Side-chain replacements in a nanobody against a Luteimicrobium CdiI domain protein

A largely helical surface that mixes acidic, polar and aliphatic side chains poses a chemical problem: a binder must cover the nonpolar parts while leaving the charged groups paired or in water. The target here, a CdiI immunity protein domain-containing protein from Luteimicrobium, presents such a site. All structures and binding effects described below are inferred by computation, and none is measured.

Target sequence: METLLYLAETYFHQDWDLNAPTPVGVLEEFSRSETAETVASLRSDVEAILAGDLTEDQLRNLWLRQGRSDWDPTRHGWATFRDWFDSILRALP

Starting nanobody (VHH) sequence: QVQLQESGGGLVQPGGSLRLSCAASGSTLGDNFVGWYRQVPGKERELVATISGSGTKYFADSARGRFTISRGNAKNTVYLQMNNLKPEDTAVYYCWSLDLDDVTVFTWGQGTQVTVSS

The predicted pose of the binder on its target:
Amino acid sequence: METLLYLAETYFHQDWDLNAPTPVGVLEEFSRSETAETVASLRSDVEAILAGDLTEDQLRNLWLRQGRSDWDPTRHGWATFRDWFDSILRALP
Amino acid sequence: QVQLQESGGGLVQPGGSLRLSCAASGSTLGDNFVGWYRQVPGKERELVATISGSGTKYFADSARGRFTISRGNAKNTVYLQMNNLKPEDTAVYYCWSLDLDDVTVFTWGQGTQVTVSS
């Protein structure tokens, strides 16, 4: 989970849109800027979370509380946190 | 707050098996999301396997088909069964636990060494 929490805190802070106009653009920047090993680690973290039958409240707590993200995907066009985590996985190479 | 202790590591020949244990104390594992990472010196930690509170399992590609994970909630323990071990499985194995309900706590164990060598 360390890489997912790193993404949430470091890339999706209050100034998340400084270098990318969209959240998906931020994910693409992550894939370009981080090592292939780190990108693969993020993919594994998200795959494990999506497989885990977690509730929306658990996914919300993971992203906003554990990850300390200042950015809530459900206020930015994602219907659910599960939809957001699915978008992360689809955006990774 | 849960505290974790790994055990069951050791030296084993290629093709051998080991069973790692992650025992919780101080609190119950309950429905926590629990998993195993491994780390080779000089490398990043690698996710190996996870088990959700509902019992759903995930395995990294390196472990799929050779390892299995199980939860003994009555014993407050999670197990990693490692079969057909290879030299590349040599690492320190860490368990971790994440409580995702009302209190989100991410906890690491101290690690147990696994060495696969002839």

Numbering is sequential along each chain and follows no antibody scheme. In the starting model, all three CDR loops meet the target, and the binder's framework adds contacts that include a salt bridge from R45 to target E2. Replacements are always in the binder. Each mutant is made from and compared with the reference, the best design so far, which is initially the starting nanobody.

S52Y, in CDR2, has a negative predicted effect. The serine lies against target G52 and hydrogen-bonds to its backbone, whereas the mutant cannot be placed reliably. A tyrosine ring may be too large for so close an approach.

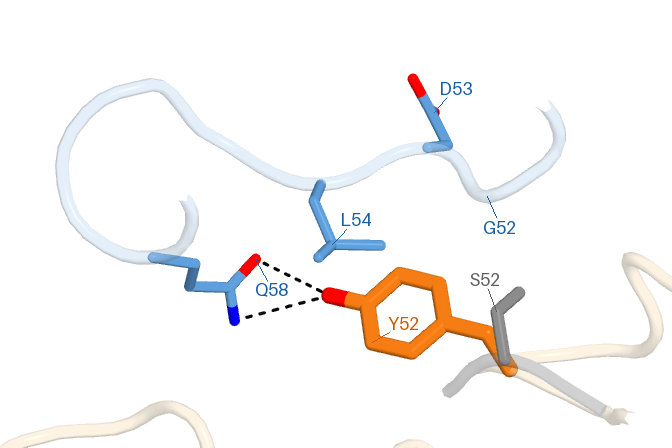
S52Y, with the old side chain in gray, the new one in orange, and target G52, D53, L54 and Q58 in blue. Here and below, any dashes link polar atoms that lie close in one sampled model; some don't hold up in repeat predictions, and the text doesn't count them.

V103P, in CDR3, leaves predicted affinity essentially unchanged. The valine has no consistent partner, while proline rests against target R65. Elsewhere, binder E44 loses a backbone hydrogen bond with target E37. The replacement is not kept.

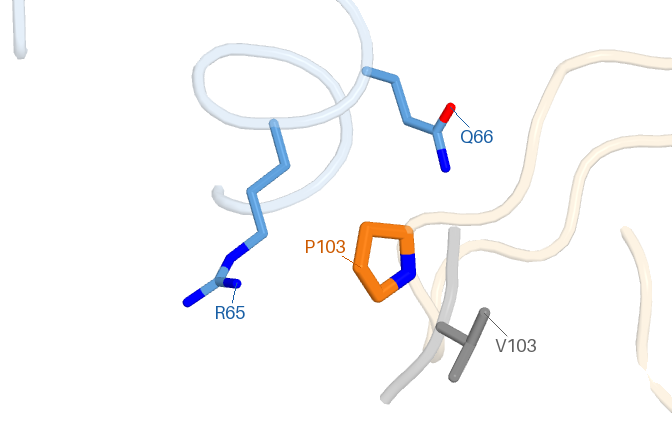
V103P beside target R65 and Q66.

With T56K, in CDR2, predicted affinity rises. Threonine touches target G52 and hydrogen-bonds to target D53; lysine lies against both without that bond, and binder E44 again loses its backbone bond with target E37. A positive charge plausibly suits this acidic neighborhood, although no salt bridge is modelled. This mutant becomes the reference.

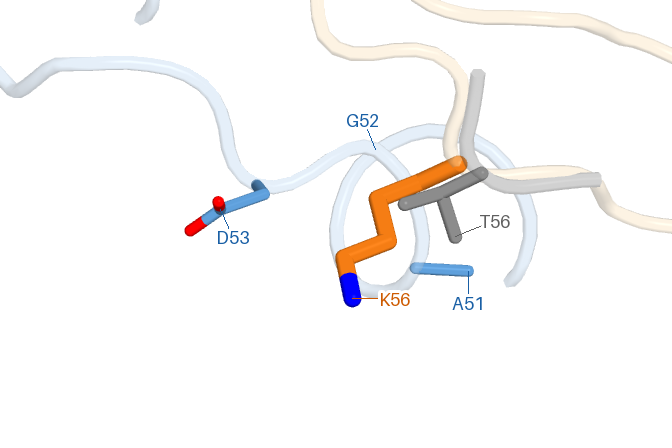
T56K with target A51, G52 and D53.

Combining Y58Q in CDR2 with L100N in CDR3 gives a large predicted loss. The tyrosine covers target E47 and A48 and hydrogen-bonds to E47. The leucine nestles against target L54, Q58 and L62, with a backbone hydrogen bond to target N61. The mutant has no dependable binding geometry. Both replacements remove nonpolar surface, but their effects cannot be separated here.

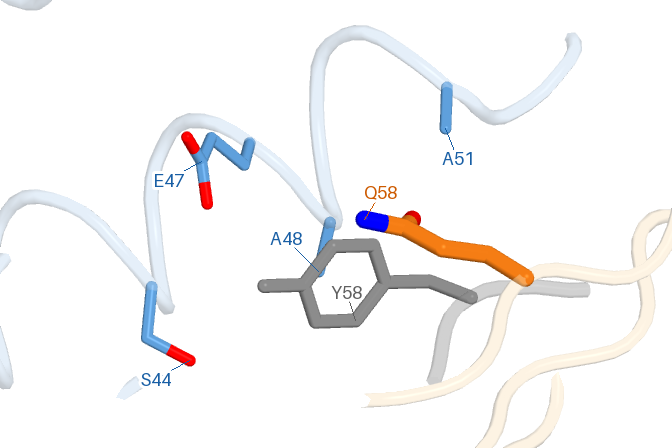
Y58Q near target S44, E47, A48 and A51.

L98E, in CDR3, makes predicted affinity fall sharply. The leucine sits against target Q66, and no reliable complex emerges with glutamate. The likely cost is partial burial of a carboxylate against an already acidic protein.

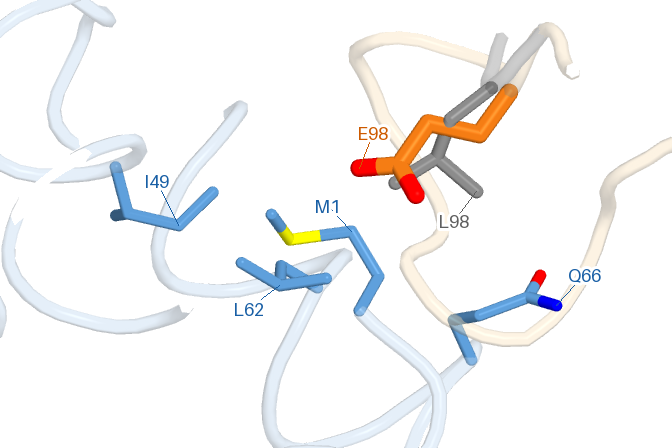
L98E overlaid on the reference pose, with target M1, I49, L62 and Q66.

For L98I together with L100K, the predicted effect is strongly negative. The two leucines normally meet target Q66 and the patch around target L62, and the mutant's placement is uncertain. Lysine is the more drastic chemical change, but this pair does not show whether isoleucine is tolerated.

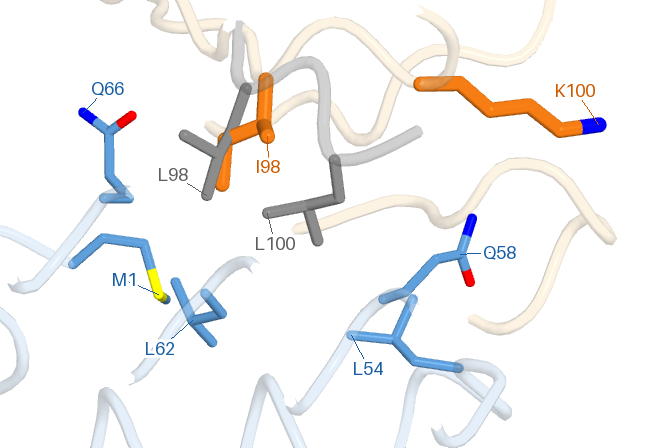
L98I and L100K overlaid on the reference pose, with target M1, L54, Q58, L62 and Q66.

F33M in CDR1 with V105G in CDR3 produces a predicted loss. Phenylalanine spans target M1, A48 and I49, whereas methionine keeps I49 and shifts to target L54. Binder position 105 only grazes target Q66 with either residue, so the visible change in packing is at binder position 33.

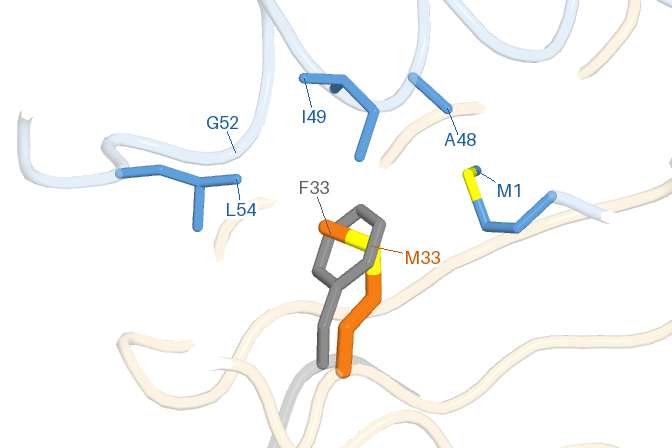
F33M among target M1, A48, I49, G52 and L54.

F33H causes a large predicted loss. Histidine retains a ring but yields no trustworthy model of the complex. Its polar nitrogens are probably a poor match for the nonpolar surface of target M1, A48 and I49.

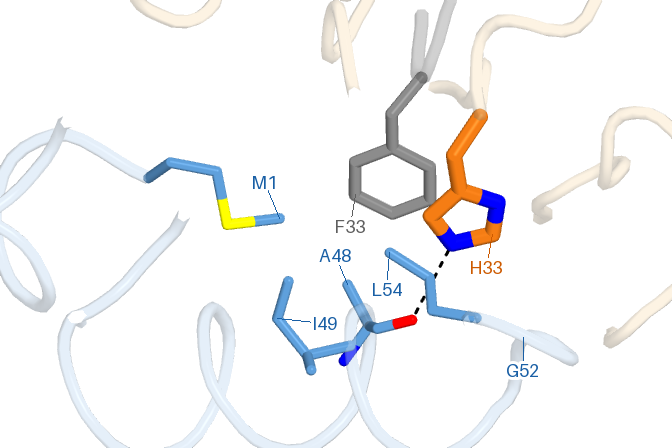
F33H with target M1, A48, I49, G52 and L54.

When S52G is paired with F106L in CDR3, predicted affinity falls steeply. Glycine gives up the serine's hydrogen bond and packing at target G52. Leucine only brushes target E2, where phenylalanine lies against both M1 and E2. Either change could contribute.

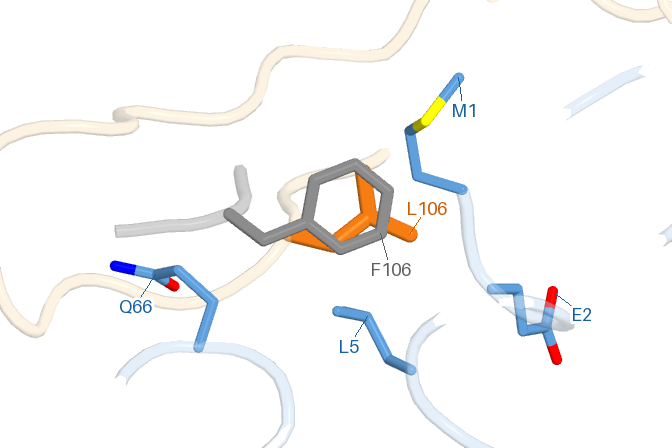
F106L near target M1, E2, L5 and Q66.

F33M on its own has a negative predicted effect, so the earlier loss does not require V105G. Methionine again trades target M1 and A48 for L54, and binder S52 now loses its hold on target G52. A flexible chain seems to fill this space less well than a flat, nonpolar ring.

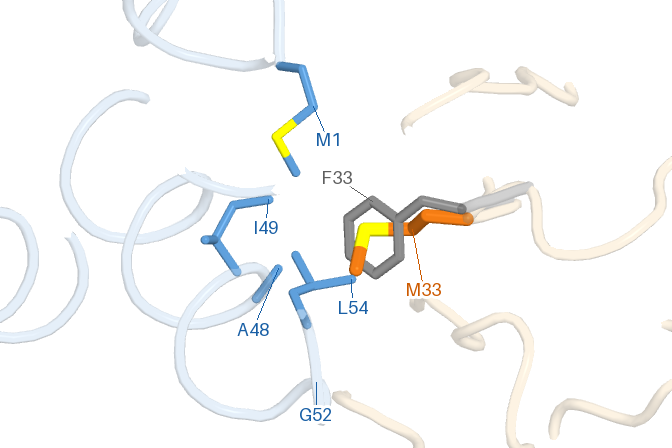
F33M alongside target M1, A48, I49, G52 and L54.

With L100K alone, predicted affinity falls sharply, even without the L98I that accompanied it before. The mutant cannot be positioned with confidence. Placing a charged amine where leucine meets target L54 and L62 would presumably strip it of water without supplying a partner.

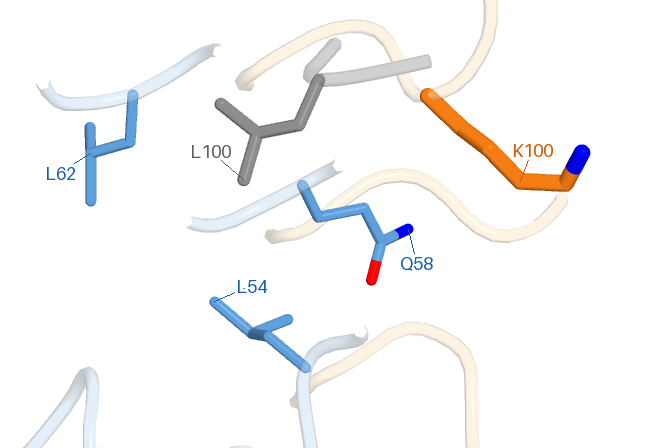
L100K overlaid on the reference pose, with target L54, Q58 and L62.

The conservative pair Y58F and L100M gives a large predicted loss. Phenylalanine still covers target E47 and A48 but lacks the hydroxyl that bonds to E47. Methionine retains target Q58 and the backbone bond to target N61, yet no longer engages target L54 or L62. The missing hydroxyl, the reduced packing or both may be responsible.

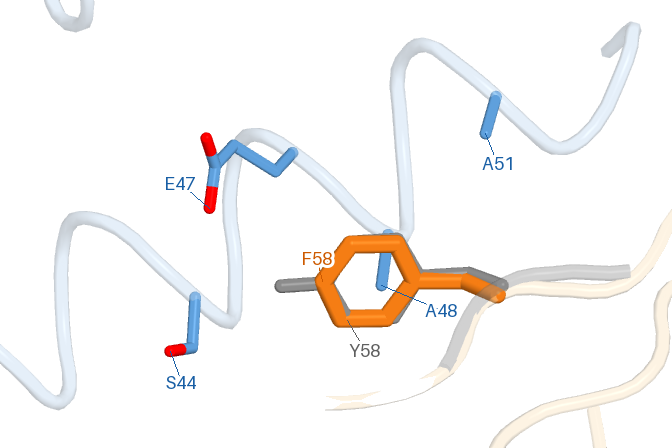
Y58F beside target S44, E47, A48 and A51.

S54D in CDR2 combined with L100I has a strongly negative predicted effect. The serine lies at the fringe of target G52 and D53, and the mutant has no credible bound arrangement. Aspartate might repel target D53, while isoleucine's branching might fit the leucine site poorly; neither effect is isolated.

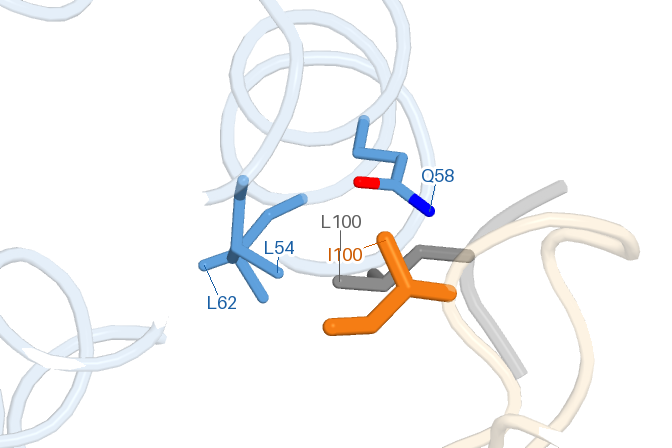
L100I with target L54, Q58 and L62.

Under T104Y, in CDR3, predicted affinity falls. Threonine rests against target Q66, which tyrosine scarcely reaches, although binder V103 gains a backbone hydrogen bond with that glutamine. The larger ring apparently cannot take over threonine's close fit.

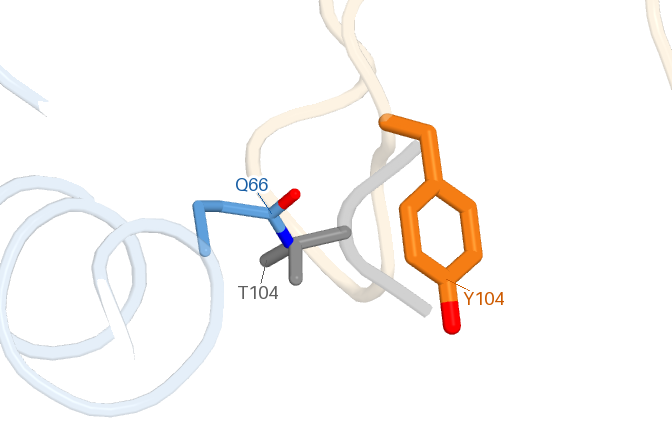
T104Y and target Q66, with the reference binder overlaid on the mutant pose.

L100S brings a large predicted loss. Serine makes only glancing contact with target Q58 in place of leucine's interactions. Binder F33 and L98 pick up target L54 and L62, respectively, and binder S54 hydrogen-bonds to target D53. Meanwhile, binder S52 releases target G52, and binder F106 releases target E2. The new contacts do not appear to make up for the missing leucine.

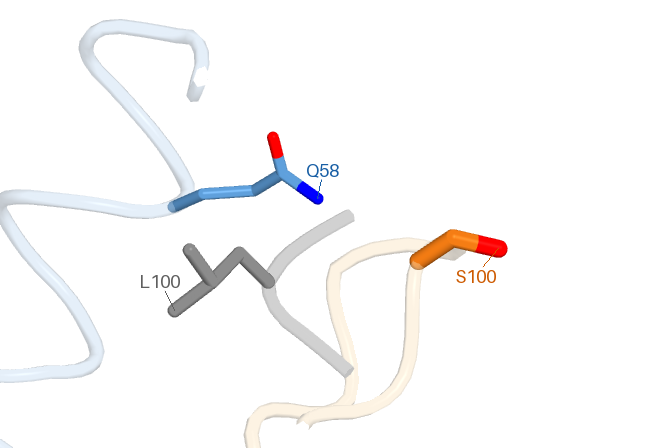
L100S and target Q58, with the reference binder overlaid on the mutant pose.

For Y58A, the predicted effect is strongly negative. Alanine removes both the ring that covers target E47 and A48 and the hydroxyl that bonds to E47, and no reliable complex results. This single replacement supports the tyrosine's importance without distinguishing ring from hydroxyl.

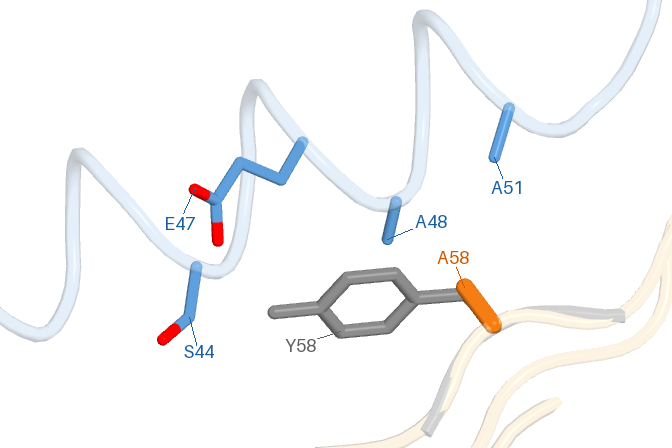
Y58A overlaid on the reference pose, with target S44, E47, A48 and A51.

F33Y with S54E makes predicted affinity fall steeply. The mutant's geometry is too uncertain to assign contacts. An added hydroxyl may be unwelcome against target M1, A48 and I49, and glutamate may repel target D53, but either could account for the result.

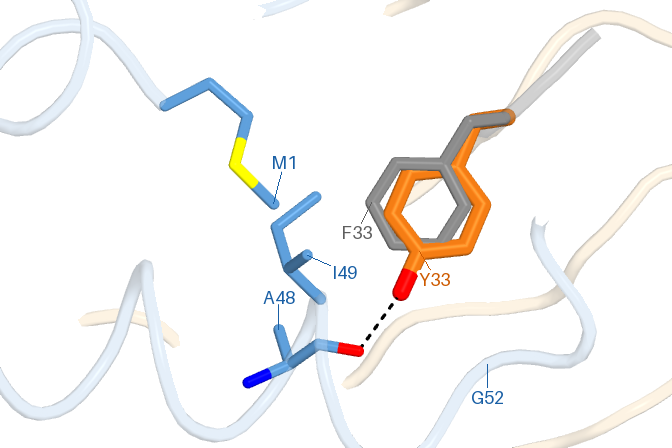
F33Y near target M1, A48, I49 and G52.

G53P in CDR2 together with F106Y yields a predicted gain. Glycine has no stable contact, whereas proline meets target L54, and neighboring binder S54 gains a hydrogen bond to the backbone of target G52. Tyrosine does not maintain phenylalanine's contacts with target M1 and E2. Proline may add packing and stiffen the loop, but the gain can be assigned only to the pair. Both replacements join T56K in the new reference.

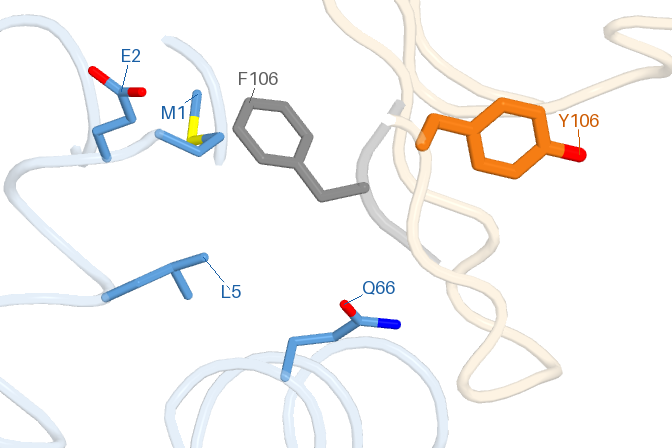
F106Y with target M1, E2, L5 and Q66.

F33L leads to a predicted loss. In this reference, phenylalanine reaches target M1, A48, I49 and L54, of which leucine retains only M1. Binder S54 loses its bond to target G52, while binder T104 gains a backbone bond with target Q66. Nonpolar character alone seems insufficient without the breadth of the ring.

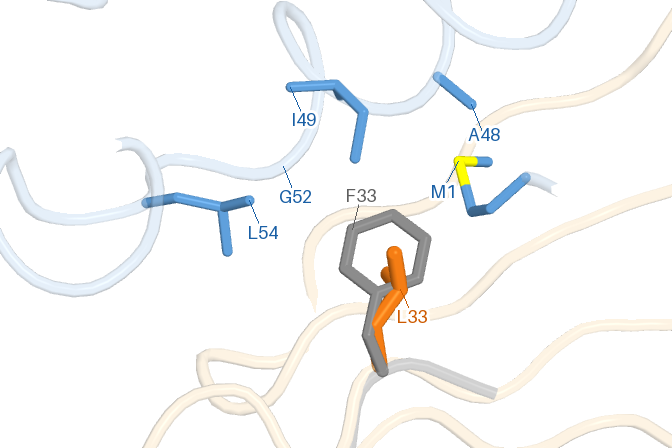
F33L among target M1, A48, I49, G52 and L54.

The best design overall carries T56K, G53P and F106Y. It shows a large predicted gain over the starting nanobody, and its interface is modelled with moderate confidence.

Final sequence: QVQLQESGGGLVQPGGSLRLSCAASGSTLGDNFVGWYRQVPGKERELVATISPSGKKYFADSARGRFTISRGNAKNTVYLQMNNLKPEDTAVYYCWSLDLDDVTVYTWGQGTQVTVSS

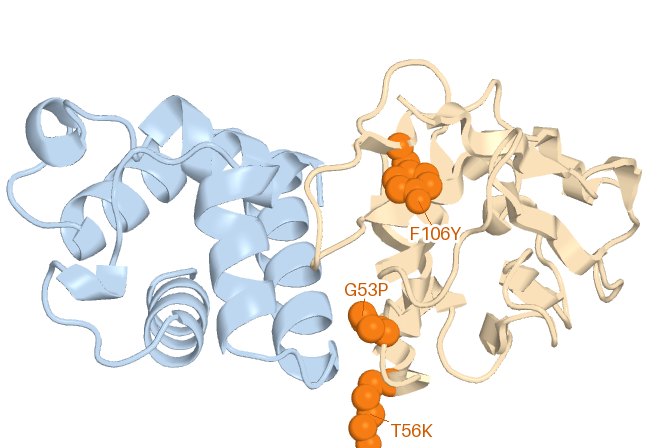
The final complex, with the target in pale blue, the binder in pale orange and the side chains changed by G53P, T56K and F106Y as orange spheres.

Against this target, the predictions favor a binder that keeps F33, Y58, L98 and L100. Binder position 33 is best served by a nonpolar aromatic ring over target M1, A48, I49 and L54, and position 58 by a tyrosine that covers target E47 and A48 and hydrogen-bonds to E47. Leucine suits binder position 98, against target M1 and Q66, and position 100, against target L54, Q58 and L62. Around this core, the predictions favor the binder's compact S52 and T104, lysine at 56 beside target D53, and proline at 53 in combination with tyrosine at 106. Framework contacts from binder Y37 and R45 to target M1 and E2 are present in the final model but remain untested.

The predictions disfavor charged or small polar residues at binder position 100, glutamate at 98, loss of the ring at 58, aliphatic or polar substitutes at 33, and bulky rings at 52 or 104. Acidic residues at binder position 54 and nonpolar alternatives to L100 also call for caution, although their predicted losses come only from paired replacements.